A binder for this site has to satisfy exposed backbone groups at a strand edge, cover scattered nonpolar side chains and accommodate nearby acidic residues. The target was a uromodulin-like protein from Osteoglossocephalai, possibly a single domain of it.

Target sequence: ASPSRCLDPCLHYTALDDAWRSTDFDAVSGPRMCDSQRNWHGWYRLFLNNASVQMPERCVEKYKCGTDAPVWLTAPHPTTGDGVVEYGVCGSWTQGCCHFALSPILVKACLGNYYVYKFVSTAACNLAYCADSDKPHISW

Starting sequence of the 88-residue minibinder: NRRAIRRTRQQVRTARAVVRAPLNYGGLSPSILKRIIERIHLSAEARRRAERLIAEIEELKATGASPEELLRIVEALLAIIEEEERAQ

The predicted pose of the binder on its target:
């Protein structure tokens, strides 16, 4: 049998609960976190302090998310009918919200109103994927 | 449909920003453009033109298109959406 048909990433993910990933976490005076040197395997679900969260769908100001150039999702998250969807992601830096246009990631919407992400290493060590601490209701 | 077209314009502007990124590691995803165009009502002419442009992006990405070629196509797509927004 092919066990991959039974491995739904909505049920088989790694929980990622890093307080520094928050869009509220200012990295200016602290250590710079980065996602380039982490061994990304499989699918991840984002949490902040045990609360289920998602990537921001808006430009995030530099020096947030524990890093220099916060990585944000360039389109609204998928719906459950969309399956696995490839998304472009940007890192905000000195030349604007999309100073870095990174390799796309995969995203899937799950029953129960959460998302799972198949992350890849960021291109440089000054980039990290953000976790949105707010409800999305403000356009940029 | 007016509000949906406005949101689509903003999403295509984001795609333009991805193509124009000073440091670009292959960030443009044509599947997202395809999905957002599918979800709005466009005139028949505008839909044909937009779908052709997205198919061209898919082909160029598969064959290694330059950022300049991609930018021209994304700007053409944006112009179509802006025309449709003004017609609302």
């Amino acid at each position: 049998a092919s066990p991959s048909r039974c491995l739904d990433p909505c049920l088989h993910y790694t929980a990622l609960d890093d307080a520094w990933r928050s869009t509220d976490f200012d990295a200016v005076s602290g250590p710079r976190m980065c996602d380039s040197q982490r061994n990304w395997h499989g699918w991840y679900r984002l949490f902040l302090n045990n609360a289920s969260v998602q990537m921001p769908e808006r430009c995030v100001e530099k020096y947030k998310c524990g890093t220099d150039a916060p990585v944000w999702l360039t389109a609204p998250h998928p719906t459950t009918g969309d399956g696995v969807v490839e998304y472009g992601v940007c890192g905000s830096w000195t030349q604007g919200c999309c100073h870095f246009a990174l390799s796309p990631i995969l995203v899937k919407a799950c029953l129960g109103n959460y998302y799972v992400y198949k992350f890849v290493s960021t291109a440089a060590c000054n980039l990290a994927y953000c976790a949105d601490s707010d409800k999305p209701h403000i356009s940029w | 449909n007016r509000r949906a077209i406005r949101r689509t314009r903003q999403q295509v502007r984001t795609a333009r920003a991805v193509v124009r990124a000073p440091l670009n590691y292959g960030g443009l995803s044509p599947s997202i453009l395809k999905r957002i165009i599918e979800r709005i009502h466009l005139s028949a002419e505008a839909r044909r033109r937009a779908e052709r442009l997205i198919a061209e992006i898919e082909e160029l990405k598969a064959t290694g298109a330059s950022p300049e070629e991609l930018l021209r196509i994304v700007e053409a797509l944006l112009a179509i959406i802006e025309e449709e927004e003004r017609a609302q």

All structures and outcomes described here were computed, and they remain plausible predictions untested by experiment.

The binder's first helix lay against target Trp72, Thr74, Pro76 and Cys98. The following loop paired its backbone with target His99 and Ala101, and the second helix reached target Asp82, Glu86 and Tyr87. Each mutant was made from, and compared with, the best design so far, called the parent sequence.

The first mutant, L23I with R35E, was far inferior by the score. Binder Leu23 had formed backbone hydrogen bonds with target His99 and Ala101, while Arg35, in the second helix, had made a salt bridge with target Asp82. The mutant could not be placed reliably, but putting one carboxylate beside another probably caused repulsion. Neither mutation was kept.

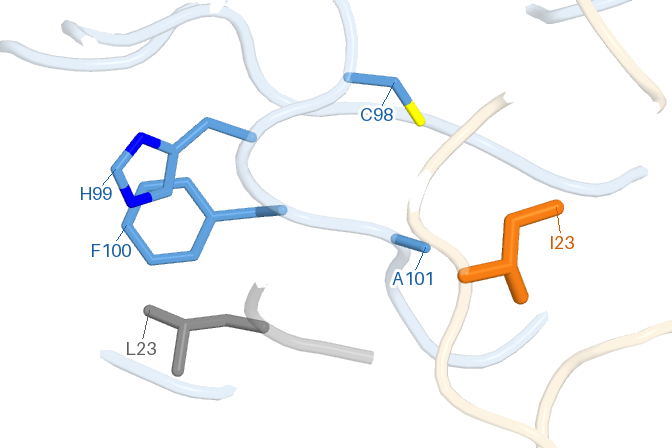
L23I overlaid on the parent pose, with the old side chain gray, the new one orange and target Cys98 through Ala101 blue. The close-ups each come from a single predicted structure, whose polar contacts are dashed; the text follows the consensus of the predictions, so the two can differ.

V18I with L23E gave a large predicted loss. Val18, in the binder's first helix, had rested against target Cys98, and binder Leu23 against target His99 and Phe100. No dependable complex emerged. Glutamate is costly to remove from water, so it may have been a poor partner for those rings.

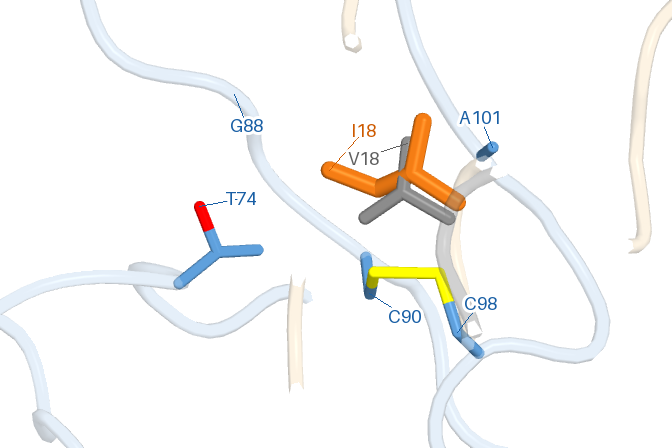
V18I beside target Thr74, Cys90, Cys98 and Ala101.

Combining V18A with G27F sharply decreased predicted affinity. Alanine offered less surface to target Cys98 than valine had. Gly27 in the binder loop had only grazed target Gly88, Ala101, Leu102 and Pro104, but glycine permits tight spacing and unusual backbone angles that phenylalanine may have disrupted. The mutant's binding mode was uncertain.

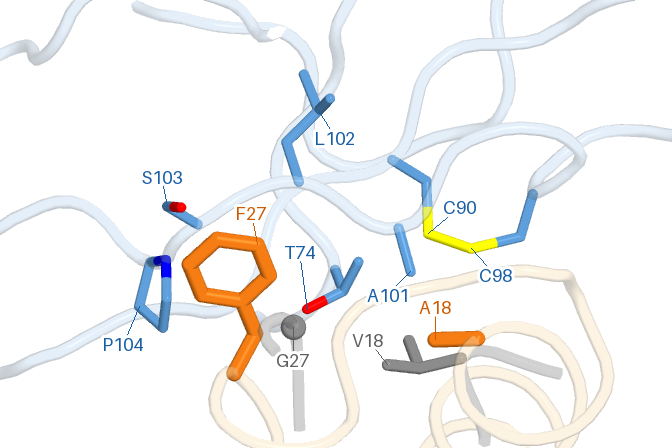
G27F and V18A overlaid on the parent pose, near target Cys98, Ala101, Leu102 and Pro104.

The loop mutations N24F and G26V were expected to reduce affinity greatly. Binder Asn24 had leaned on target Ala101, and binder Gly26 had brushed target Ala101, Leu102 and Pro104. Both flanked Tyr25, whose backbone bonded to the target, so bulkier residues might have distorted that pairing, although there was no trustworthy structure to show it.

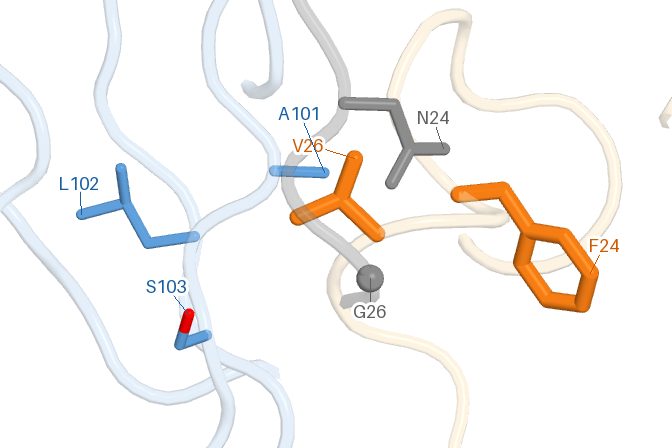
N24F and G26V superimposed on the parent pose, beside target Ala101, Leu102 and Ser103.

Q11M with L23I produced a predicted gain. In the binder's first helix, Met11 lay against target Pro76 as glutamine had, and its nonpolar side chain may have suited the proline ring better. Binder Ile23 preserved the backbone bonds to target His99 and Ala101 and still touched Phe100, though it no longer packed against His99. Elsewhere, binder Ser31 lost its hydrogen bond to the backbone of target Glu86.

Neither mutation could be credited alone, but the tolerance of isoleucine here pointed to R35E as the likelier cause of the first mutant's loss. This mutant became the parent sequence.

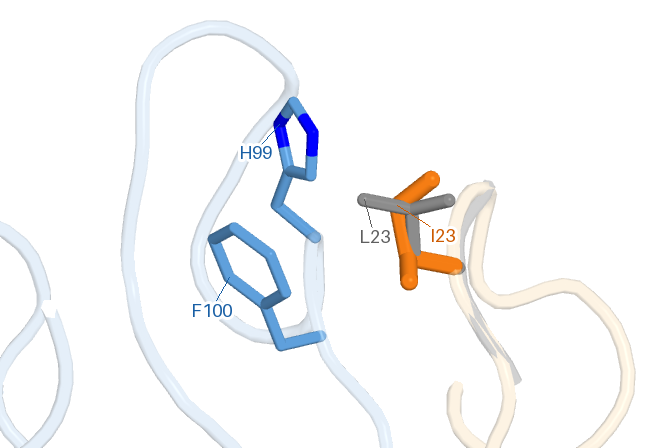
L23I beside target His99 and Phe100.

With Y25F and R35K, predicted affinity was essentially unchanged. Like tyrosine, Phe25 in the binder loop bonded through its backbone to target Ala101 and Ser103 and covered Leu102 and Ala123, suggesting that the hydroxyl was dispensable. Binder Lys35 retained the salt bridge to target Asp82 and gained contact with Val85, but lacked the hydrogen bonds that arginine made in this parent to target Tyr87 and the Pro76 backbone. The parent sequence was retained.

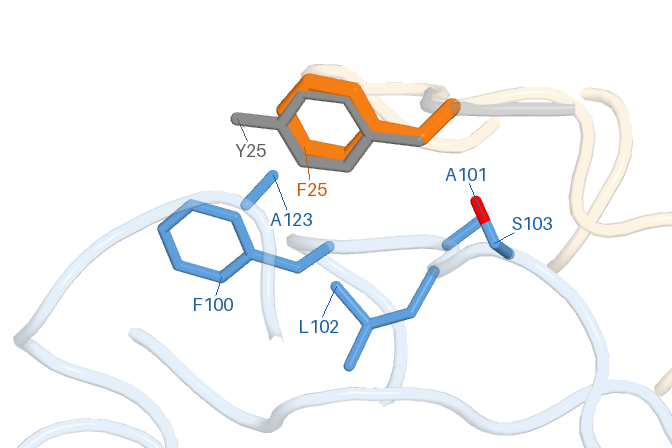
Y25F among target Ala101, Leu102, Ser103 and Ala123.

The mutant carrying P22M and Y25N showed a large predicted loss. Pro22 in the binder loop had sat against target Gln95 and His99. Replacing it probably loosened the loop, while asparagine lacked the ring that had covered target Leu102 and Ala123. Without a credible pose, these explanations remained tentative.

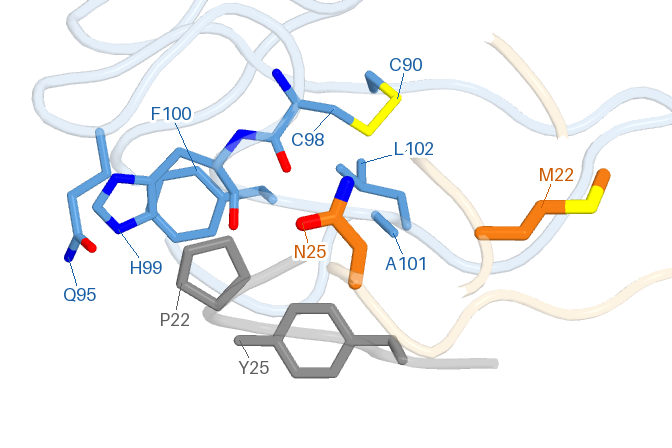
Y25N and P22M laid onto the parent pose, near target Gln95, His99, Phe100 and Leu102.

G27D together with S31A was far inferior by the score and yielded no convincing complex. Ser31, in the binder's second helix, now made only glancing contact with target Glu86, so little seemed at stake there. The more plausible cause was the introduction of a charged side chain at binder Gly27, close to the target surface.

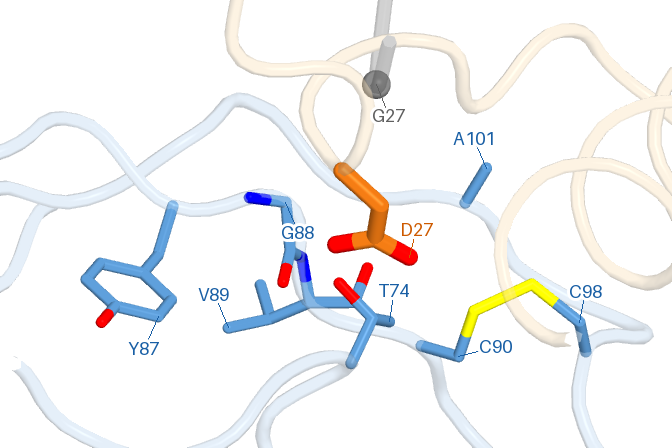
G27D overlaid on the parent pose, near target Thr74, Tyr87, Gly88 and Ala101.

For Y25T with G27S, predicted affinity decreased steeply, and the binder's position was unresolved. Threonine presumably could not span target Leu102 and Ala123 as the aromatic ring had. Even serine may have been too much at binder position 27, although the paired mutation prevented a firm conclusion.

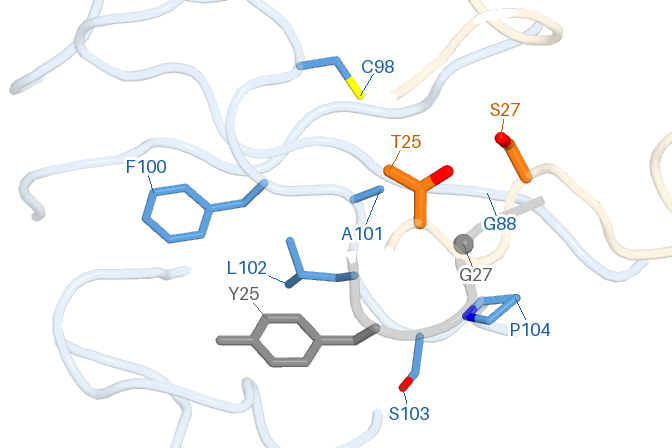
Y25T and G27S set on the parent pose, with target Gly88 and Phe100 through Pro104.

I32Q and R35L, both in the second helix, were expected to enhance affinity. Binder Gln32 kept isoleucine's contacts with target Ala75 and Tyr87 and added hydrogen bonds to Thr74 and the Gly88 backbone. Glutamine appeared well matched to this mixed surface, since its methylene groups can pack while its amide satisfies polar partners.

Binder Leu35 gave up arginine's salt bridge and hydrogen bonds and instead nestled against target Pro78, Asp82 and Val85. Binder Ser29 also lost a hydrogen bond to target Glu86, while keeping the one to its backbone. The share of each mutation was unknown, but a positive charge at position 35 was evidently not essential in this setting. Both mutations entered the parent sequence.

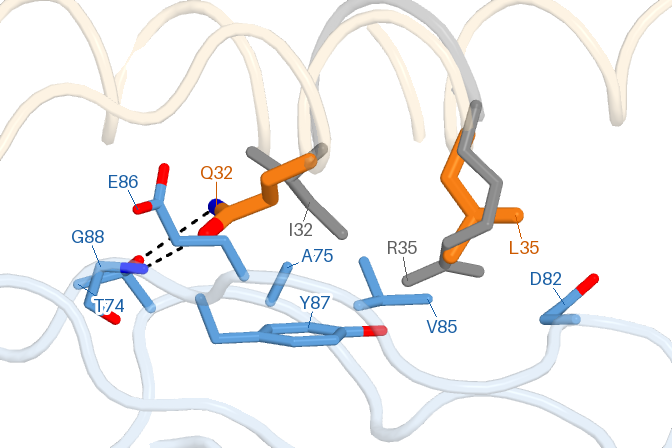
I32Q and R35L among target Thr74, Ala75, Asp82, Val85, Tyr87 and Gly88.

A21E with N24Y brought a large predicted loss. In the binder loop, Ala21 had fitted against target Cys98 and Ala101, and Asn24 had also met target Ala101. A carboxylate and a bulky ring may both have been ill suited to this compact nonpolar patch, but no reliable arrangement was found.

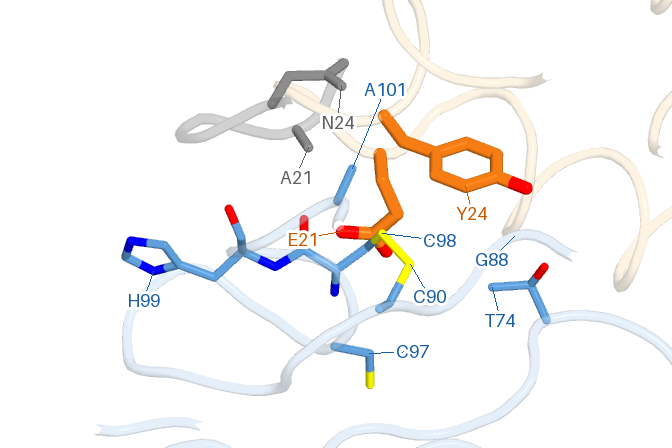
A21E and N24Y overlaid on the parent pose, near target Cys90, Cys98, His99 and Ala101.

The pair N24D and S31R was expected to reduce affinity severely. Aspartate kept the shape of binder Asn24 but placed a charge beside target Ala101. Binder Ser31 had merely skirted target Val85 and Glu86, and any attraction between arginine and that glutamate was apparently insufficient. The mutant had no settled pose, and the parent's contacts did not identify the cause.

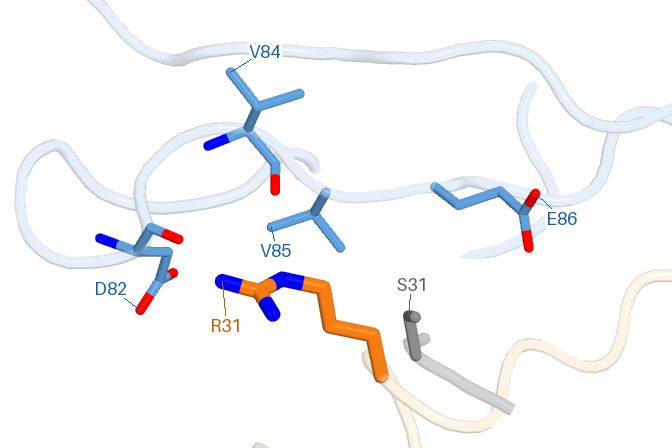
S31R superimposed on the parent pose, near target Asp82, Val84, Val85 and Glu86.

When N24D was paired with L28M, predicted affinity again decreased greatly, with no well-defined complex. Leu28 in the binder loop had made only faint contact with target Pro104, which did little to explain the result. The recurrence of N24D cast suspicion on aspartate beside target Ala101, though it was never tested alone.

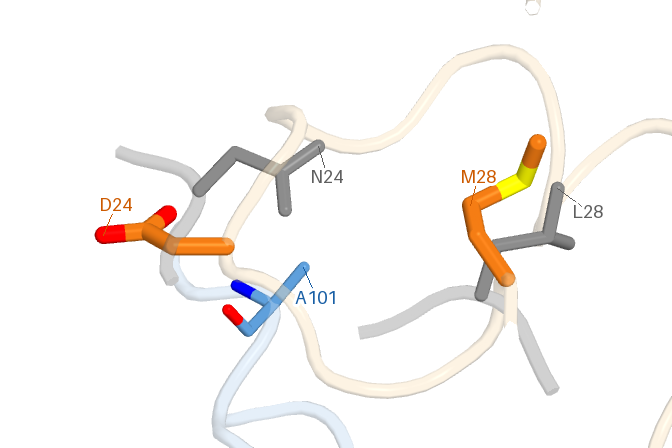
N24D and L28M laid onto the parent pose, with target Ala101.

The second-helix mutant with Q32N and R39L was markedly inferior by the score. Asparagine, one methylene shorter than glutamine, may have failed to reach target Thr74 and Gly88. Leucine could reproduce neither the hydrogen bond from binder Arg39 to target Thr79 nor its salt bridge to Asp82, which perhaps mattered more once binder Arg35 was gone. The new geometry could not be established.

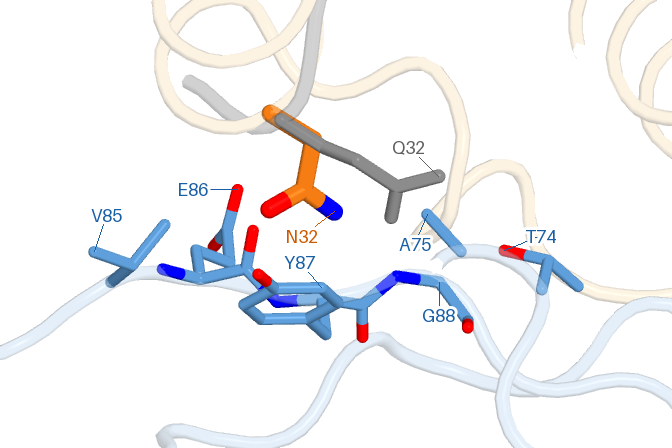
Q32N overlaid on the parent pose, among target Thr74, Ala75, Tyr87 and Gly88.

Y25S with G26I led to a large predicted loss and an indeterminate pose. Serine removed the binder's aromatic cover from target Leu102 and Ala123, while branched isoleucine restricted the backbone at the neighboring position. Either could have unsettled the loop's pairing with target Ala101.

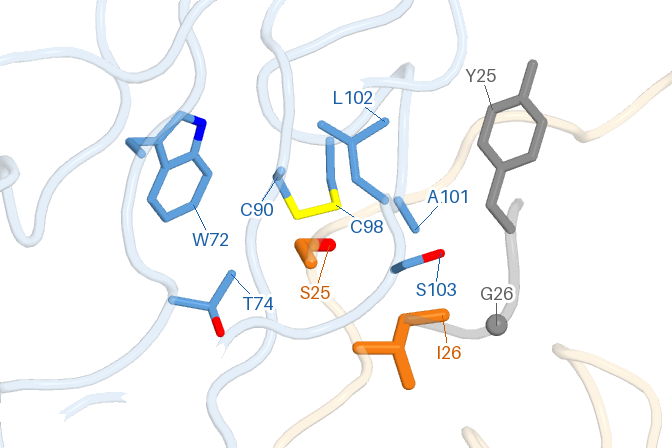
Y25S and G26I set on the parent pose, near target Cys98, Ala101, Leu102 and Ser103.

M11K with G27D strongly decreased predicted affinity. Lysine brought a charge to where binder Met11 had met target Pro76, and aspartate again replaced the loop glycine near target Gly88 and Ala101. No secure model resulted, but every mutant lacking Gly27 had fared similarly, which made the loop mutation a reasonable suspect.

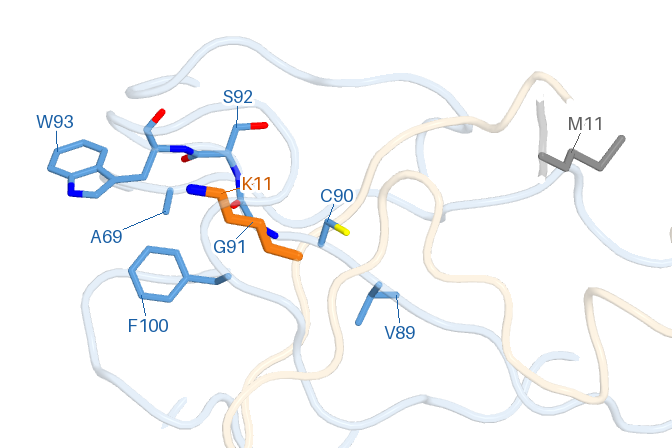
M11K overlaid on the parent pose, with target Val89 through Trp93 and Phe100.

The best design overall carried Q11M, L23I, I32Q and R35L. It was superior to the starting design by the score, and its interface was predicted with confidence.

Final sequence: NRRAIRRTRQMVRTARAVVRAPINYGGLSPSQLKLIIERIHLSAEARRRAERLIAEIEELKATGASPEELLRIVEALLAIIEEEERAQ

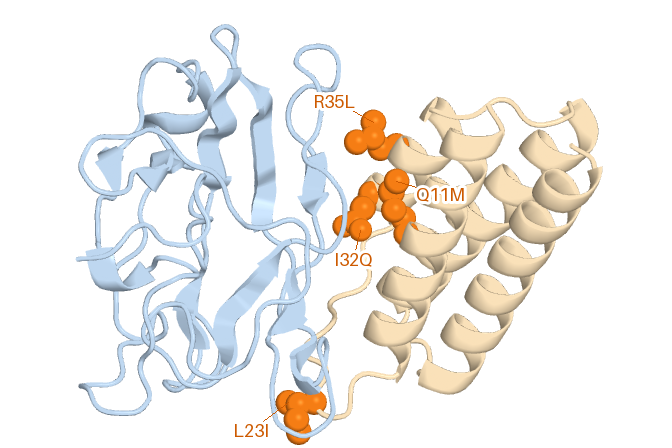
The final complex, with the target pale blue, the binder pale orange and the side chains that differ from the start shown as orange spheres.

The predictions favored a binder whose loop paired its backbone, at positions 23 and 25, with target His99 and Ala101. Isoleucine or leucine served at binder position 23 against target Phe100, and tyrosine or phenylalanine at position 25 against target Leu102 and Ala123. Around them, binder Ala21, Pro22, Asn24, Gly26 and Gly27 were best left alone. In the first helix, the favored design placed methionine at position 11 against target Pro76 and kept Thr14 and Val18 as packing residues. In the second, it used glutamine at position 32 to bond with target Thr74 and Gly88, leucine at 35 to cover target Pro78 and Val85, and arginine at 39 to pair with target Asp82.

Because the mutations came in pairs, the individual preferences were inferred. With that limit, the predictions argued against acidic residues at binder positions 21, 23, 24 and 35, small polar residues at 25, bulky rings at 24, and replacement of either glycine at 26 or 27.